The target is a ProQ/FinO domain-containing protein from Enterobacterales.

Target sequence: MHPADAVQTLSTHWPGLFAGDQLRPLAIGVMEQLFADAERRALPLSNKVIRRCLKTLTRTETYLSSLTAGVACYNADGSVESLIPPERERAATAKLAWVRADKLKKQAAKTAATDEKKEH

Starting minibinder sequence: DDDDLDDDDIEEIEDLIEFYGAFYPNAWELLVKVAENRGFTKKQFRALRKKYREYRRKYFGDEEDDD

Folding the sequences together gives this model.
């Protein structure tokens, strides 16, 4: 699932939280809040789809880069839940470094495999 | 049966780890609470622990006793 598809899916039903080109840092309880709200509103979304969308969005460099100590994180209703503590920023930085390194590794492997087949 | 993991169980476990793992170092406490609230079986808890350790090693380094 592409991040744009995940944004489209969630923003259709929670436009105040998932709208725009900037992802808001998500509160710890937001997944359960979305499950409950989708059920209450009888939305055509399963918990499985919601989890998939959240996984896709929270893995992006854009989202991980937004997790800075002191920045607000948001509940499903758009209210501020808390400010991001330094330990959450450190965890996001470590994950972001891995994500960036993995992209470079996969791109290098793809290029090497292509060159090997074409050059011989 | 209830002790066997199907694809949906494995996907749920991975999705939970991906979301709650972002709250490291407190991620395991959160995962345990969520798993208990969802009625995870013993097999699901073992899989959750195993996959969470893999996630932690992948992004944050190997498990240590004082972490």
């Amino acid at each position: 699932m592409h991040p744009a598809d995940a944004v489209q899916t969630l923003s259709t039903h929670w436009p105040g939280l998932f709208a725009g080109d900037q992802l808001r840092p998500l509160a710890i309880g937001v997944m359960e809040q979305l499950f409950a709200d989708a059920e209450r509103r009888a939305l055509p979304l399963s918990n499985k789809v919601i989890r998939r969308c959240l996984k896709t969005l929270t893995r992006t460099e854009t989202y991980l880069s937004s997790l800075t100590a002191g920045v607000a994180c948001y509940n499903a209703d758009g209210s501020v839940e808390s400010l991001i503590p330094p330990e959450r920023e450190r965890a996001a930085t470590a994950k972001l470094a891995w994500v960036r390194a993995d992209k470079l590794k996969k791109q290098a492997a793809k290029t090497a495999a292509t060159d090997e087949k074409k050059e011989h | 049966d209830d002790d066997d993991l199907d694809d949906d169980d494995i996907e749920e476990i991975e999705d939970l780890i991906e979301f709650y793992g972002a709250f490291y170092p407190n991620a395991w406490e959160l995962l345990v609470k969520v798993a208990e609230n969802r009625g995870f079986t013993k097999k699901q808890f073992r899989a959750l622990r195993k996959k969470y350790r893999e996630y932690r090693r992948k992004y944050f380094g190997d498990e240590e006793d004082d972490d």

All structures and binding effects described here are predicted by computation, and none has been measured.

The first variant, Glu11Asn/Asp15Thr/Arg38Trp, leaves predicted affinity about level with the starting design. The three substitutions give up salt bridges to the target's Lys48, Arg52, Arg51, Lys55 and Glu32. In exchange, Thr15 and Trp38 pack against target Met31 and Arg51, and the binder's Glu12 and Glu14 form new salt bridges, which may offset the losses. The starting design remains the incumbent, the best so far and the basis for the next variant.

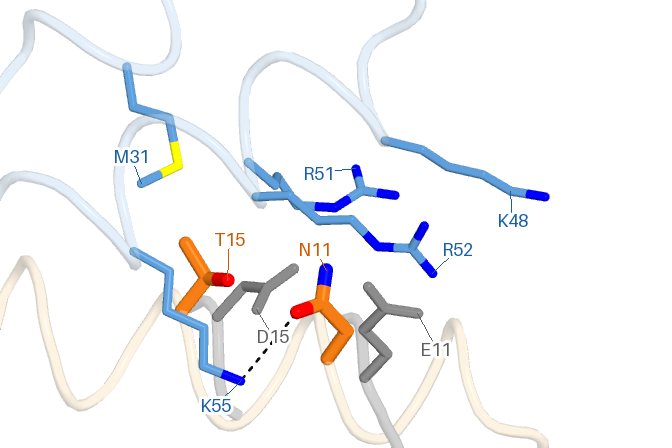
Asp15Thr and Glu11Asn near target Lys48, Arg51, Arg52 and Lys55, with old side chains gray, new ones orange and target residues blue. In every panel, a dashed line is a polar contact in that particular model; the text follows the consensus of the predictions, so the two can differ.

Glu18Lys/Phe19Leu/Tyr55Met is a far poorer predicted binder, with no reliable placement on the target. In the incumbent, Glu18 pairs with target Lys95, Phe19 lies against target Val30, Met31 and Leu54, and Tyr55 hydrogen-bonds to Lys95. A lysine at position 18 plausibly repels its basic neighbours, though all three substitutions may contribute.

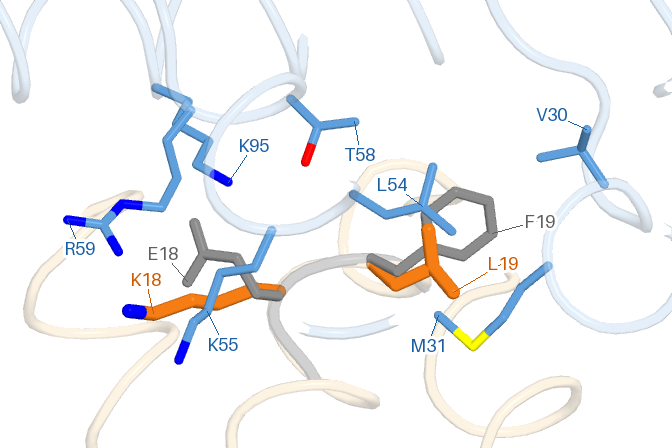
Phe19Leu and Glu18Lys laid onto the earlier pose, near target Met31, Lys55, Arg59 and Lys95.

With Glu12Tyr/Glu18Asp, the modelled interaction gets stronger. Tyr12 rests on the target's Arg51, as Glu12 did. Asp18 keeps the salt bridge to target Lys95 and adds a backbone hydrogen bond with it, along with a salt bridge to target Arg59. The shorter acid may fit better between these basic residues, although its effect cannot be separated from the tyrosine's. This variant becomes the incumbent.

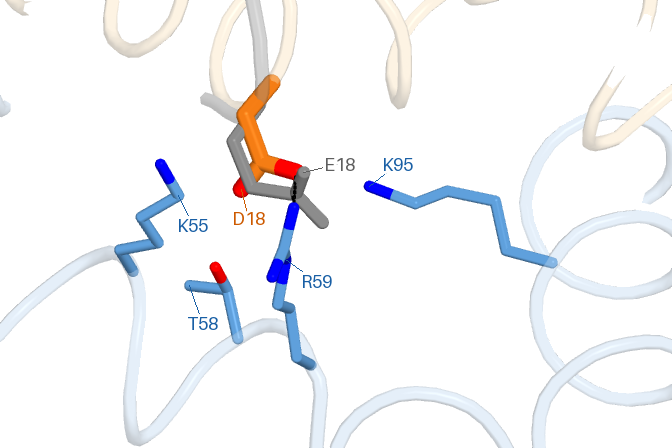
Glu18Asp beside target Lys55, Arg59 and Lys95.

Pro25Leu/Val32Leu/Arg53Lys makes no clear difference to predicted affinity. Pro25, in a binder loop, touches only the target's Glu87. Leu25 adds a backbone hydrogen bond to that residue and reaches target Arg90 and Ala91, while binder positions 32 and 53 stay off the interface. The extra contacts bring no net gain, and the incumbent stands.

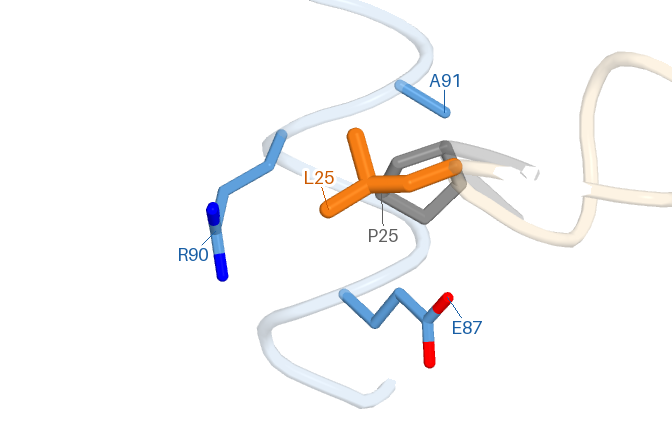
Pro25Leu beside target Glu87, Arg90 and Ala91.

Predicted affinity falls sharply for Ala22Lys/Phe23Leu/Leu30Glu, which has no dependable bound structure. The incumbent's Phe23 lies against target Ala27, Ile28 and Arg88, its Leu30 also covers Ile28, and its Ala22 grazes target Arg88 and Lys95. Thinning the nonpolar cover of Ile28 and placing a lysine near basic residues are both plausible causes.

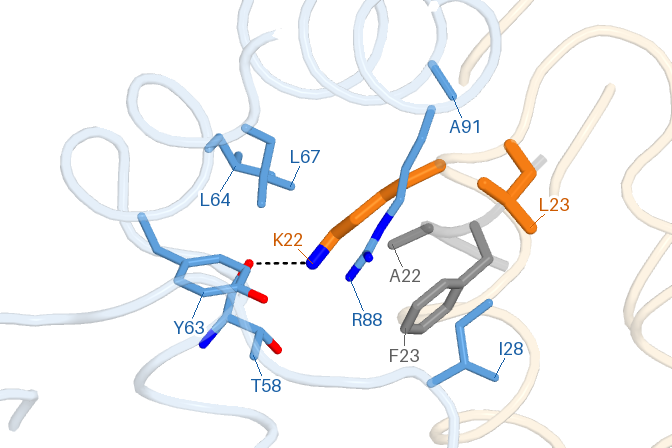
Ala22Lys and Phe23Leu with target Ile28, Leu64, Arg88 and Ala91.

Asp18Gln/Tyr20Arg/Pro25Ala also makes a much poorer predicted binder, and its position on the target is uncertain. Glutamine cannot form the salt bridges that Asp18 makes, and arginine replaces a ring lying on target Ile28. Either could matter, as could removing the proline beside target Glu87.

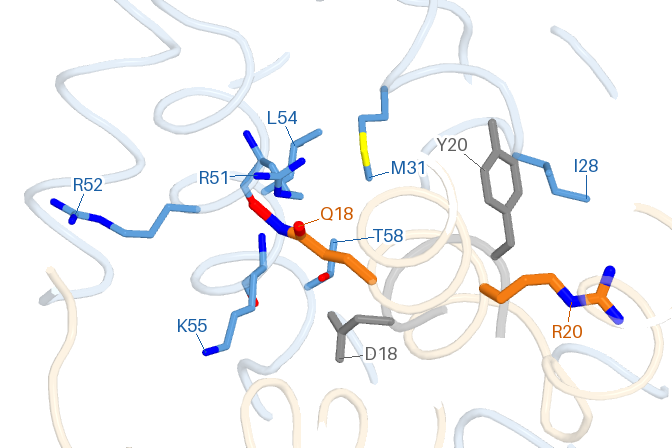
Asp18Gln and Tyr20Arg with target Ile28, Met31 and Lys55.

Under Phe19Val/Tyr24Arg, the modelled interface deteriorates badly. Val19 still touches target Met31, and Arg24 lies against target Glu87 as the tyrosine did. However, the binder's Asp18 trades its salt bridges with Arg59 and Lys95 for one with target Lys55. A smaller side chain at position 19 may change how the first helix sits.

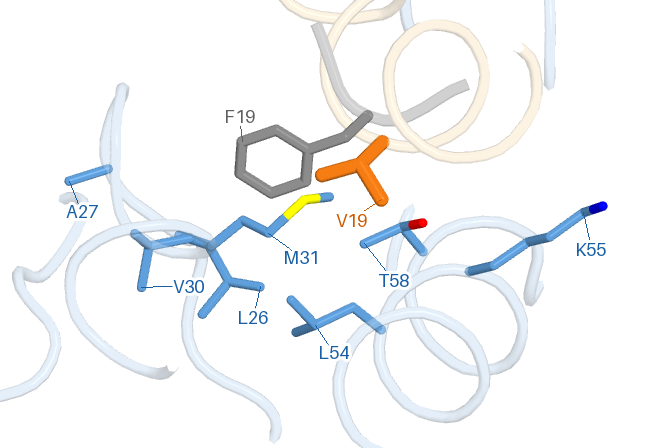
Phe19Val beside target Val30, Met31 and Leu54.

For Phe23Ile/Arg38Glu/Tyr55Asn, the modelled interaction gets much weaker. The binder shifts, and Ile23 meets target Ala91 in place of Ala27, Ile28 and Arg88. Glu38 loses the pairing with the target's Glu32, whose charge it now shares, and Asn55 no longer reaches target Lys95. With losses at separate sites, no single substitution can be blamed.

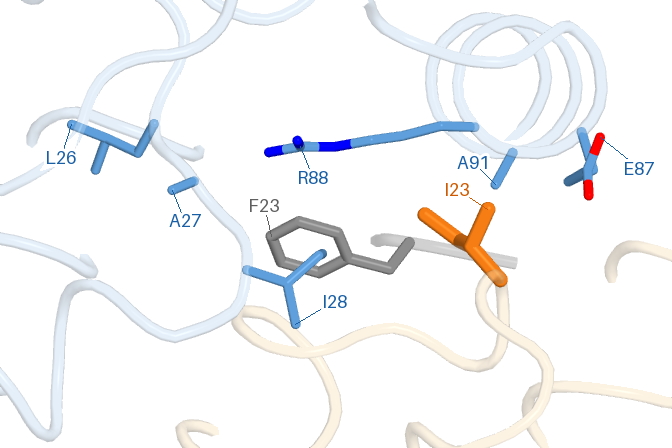
Phe23Ile with target Ala27, Ile28, Arg88 and Ala91.

Phe19Leu/Tyr59Phe lowers predicted affinity steeply, although both substitutions look conservative. Leu19 retains target Met31 and adds Thr58, while Phe59 retains target Lys95 and Trp98 and adds Ala94. Elsewhere, the binder's Asp18 leaves target Lys55 and its Arg38 loses the salt bridge to Glu32. These contacts only partly explain so large a drop.

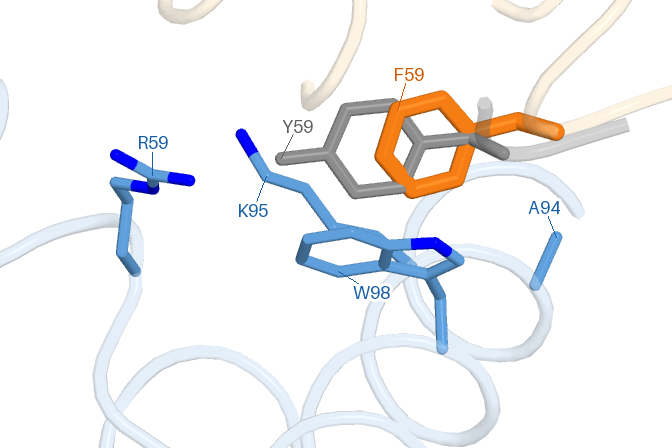
Tyr59Phe beside target Ala94, Lys95 and Trp98.

Asp15Glu/Phe19Ser is a far poorer predicted binder. Ser19 loses target Met31 and only brushes Ile28. The binder moves, and Glu15 forms a salt bridge with target Arg59, whereas Asp15 paired with Arg51 and Lys55. A small polar residue seems a poor substitute for a ring on this nonpolar patch, though the longer acid may also disturb the fit.

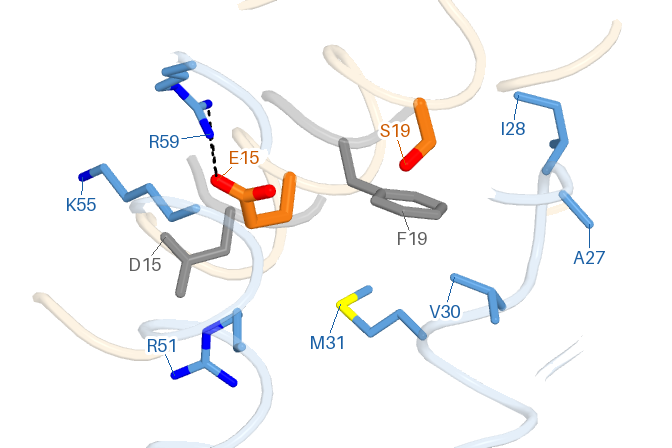
Asp15Glu and Phe19Ser near target Ile28, Met31, Arg51, Lys55 and Arg59.

The modelled interface deteriorates greatly with Glu11Asp/Tyr12His/Tyr55Asn. Asp11 keeps the negative charge but loses the salt bridges to target Lys48 and Arg52, perhaps because it is shorter. His12 scarcely reaches target Arg51, and Asn55 again leaves Lys95. Each new side chain is smaller than the one it replaces, so the shared problem may be reach.

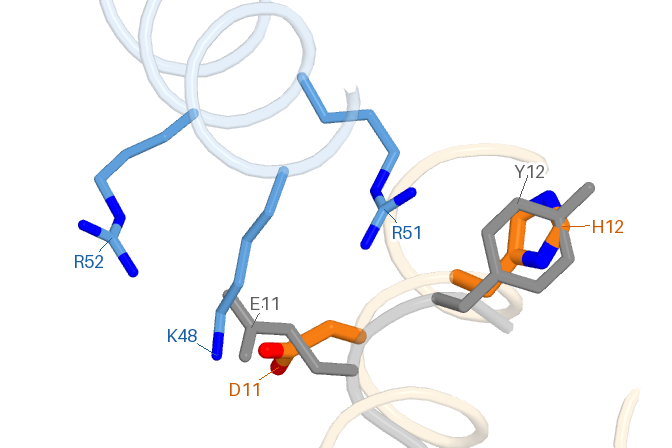
Glu11Asp and Tyr12His near target Lys48, Arg51 and Arg52.

Glu11Gln/Lys58Gly/Tyr59Phe weakens the modelled interaction. Neutral Gln11 forfeits the salt bridges of Glu11. Gly58 removes a positive charge near target Arg59 but also most of the lysine's packing on target Trp98. Phe59 makes the same contacts as it does alongside Leu19, and the smaller loss here hints that Leu19 contributes to that earlier drop.

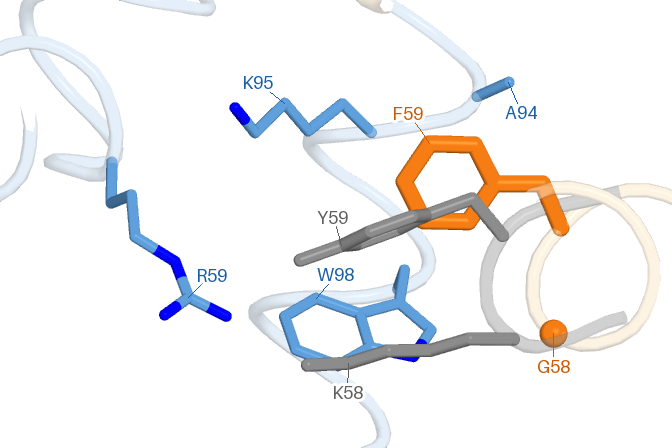
Tyr59Phe and Lys58Gly near target Arg59, Lys95 and Trp98.

With Asp18Glu/Tyr20Phe/Phe60Gln, predicted affinity falls a long way and no trustworthy complex emerges. Glu18 is tolerated in the starting design, and Phe20 keeps a ring that could cover target Ile28. Suspicion therefore falls on Gln60, which replaces a nonpolar contact with target Ala94, but it is never tested alone.

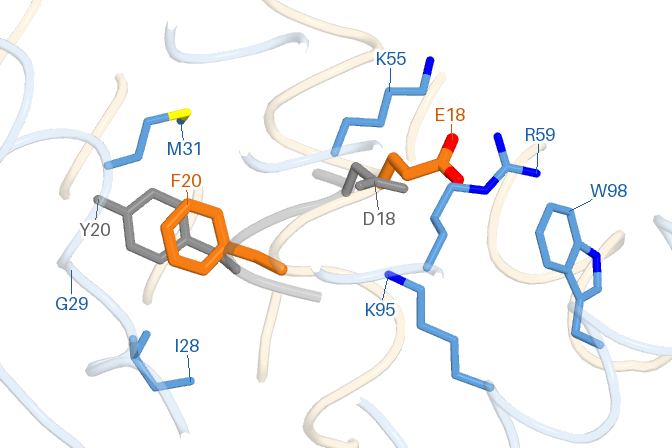
Asp18Glu and Tyr20Phe with target Ile28, Arg59 and Lys95.

Glu11Asp/Phe19Leu/Ala22Met gives a much weaker modelled interaction. Asp11 again misses its salt bridges, while Leu19 stays on target Met31. Met22 packs against target Leu64 and Lys95, which the alanine at most grazed, but the binder's Asp18 loses its salt bridge to Arg59 and its hydrogen bond with Lys95. The added bulk may displace the neighbouring acid.

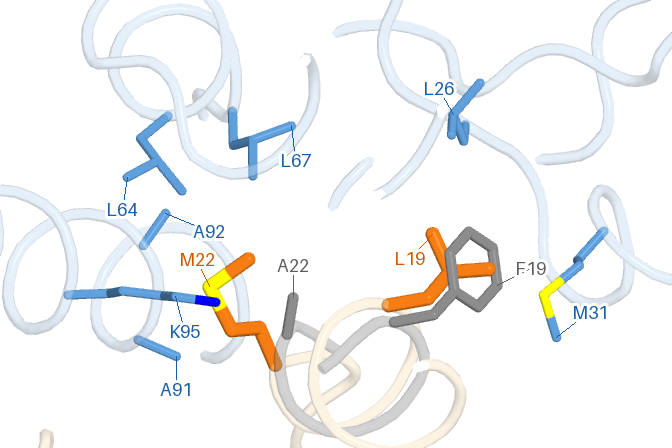
Ala22Met and Phe19Leu with target Met31, Leu64 and Lys95.

Predicted affinity rises with Asp9Glu/Pro25Leu/Glu54Arg. Leu25 again goes beyond the proline, making a backbone hydrogen bond with target Glu87 and packing on Arg90 and Ala91, and the binder's Phe19 gains target Ile28. Neither Glu9 nor Arg54 touches the target consistently. Since Leu25 brings no net gain in its earlier combination, contacts alone do not explain the improvement. This variant becomes the incumbent.

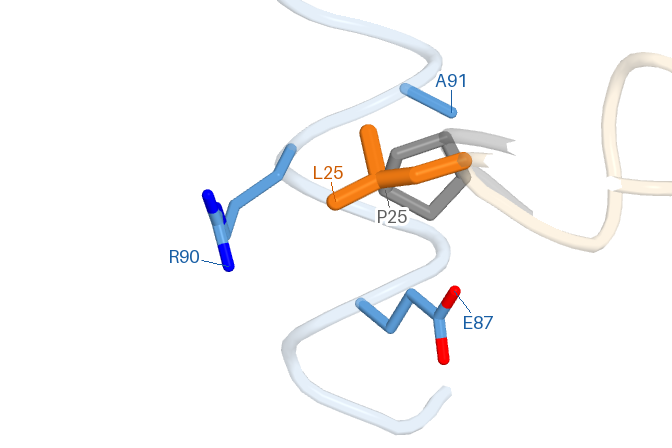
Pro25Leu against target Glu87, Arg90 and Ala91.

Asp6Ser/Asp62Ile leaves the modelled interaction essentially unchanged. Both positions lie in binder loops with no lasting target contact before or after. The binder's Tyr24 gains target Ile28 as Phe19 loses it, and the incumbent stays.

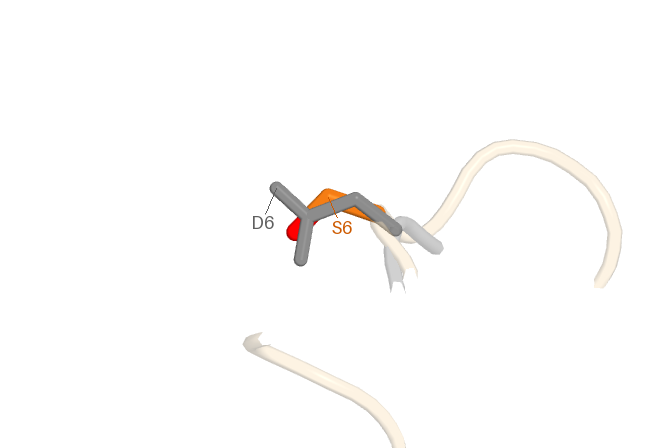
Asp6Ser, with no target residue close enough to be drawn.

The best design overall carries Asp9Glu/Glu12Tyr/Glu18Asp/Pro25Leu/Glu54Arg. It is a far better predicted binder than the start, and its interface is modelled with confidence.

Final sequence: DDDDLDDDEIEYIEDLIDFYGAFYLNAWELLVKVAENRGFTKKQFRALRKKYRRYRRKYFGDEEDDD

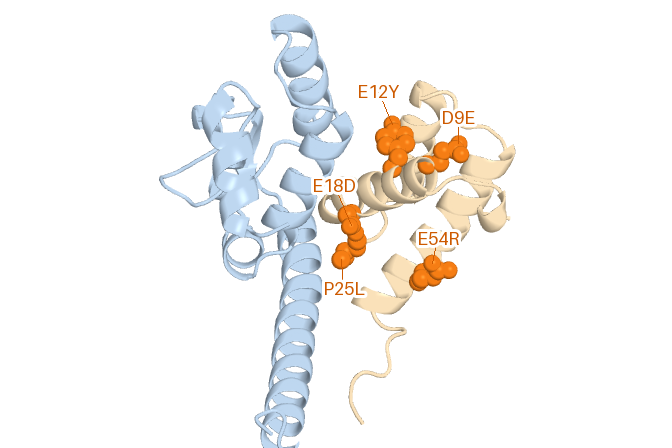
The final complex, with the target pale blue, the binder pale orange and side chains that differ from the start as orange spheres.

Because substitutions come in groups, the preference at any one position is an inference. The predictions favor acids along the binder's first helix, facing the target's basic surface: Asp8 toward Lys48, Glu11 toward Lys48 and Arg52, Asp15 toward Arg51 and Lys55, and Asp18 toward Arg59. They also favor large nonpolar side chains around target Ile28 and Met31, supplied by the binder's Phe19, Tyr20, Phe23 and Leu30.

Around this core, the best design places Tyr12 on target Arg51, Tyr24 and Leu25 on target Glu87, and Arg38 opposite target Glu32. Its Tyr55, Lys58, Tyr59 and Phe60 cover the target helix bearing Ala91, Ala94, Lys95 and Trp98.

The predictions argue most consistently against shrinking the binder's Phe19 or Phe23. They also disfavor shortening Glu11, removing the negative charge at position 18, enlarging Ala22, and replacing Tyr55 or Phe60 with nonaromatic residues.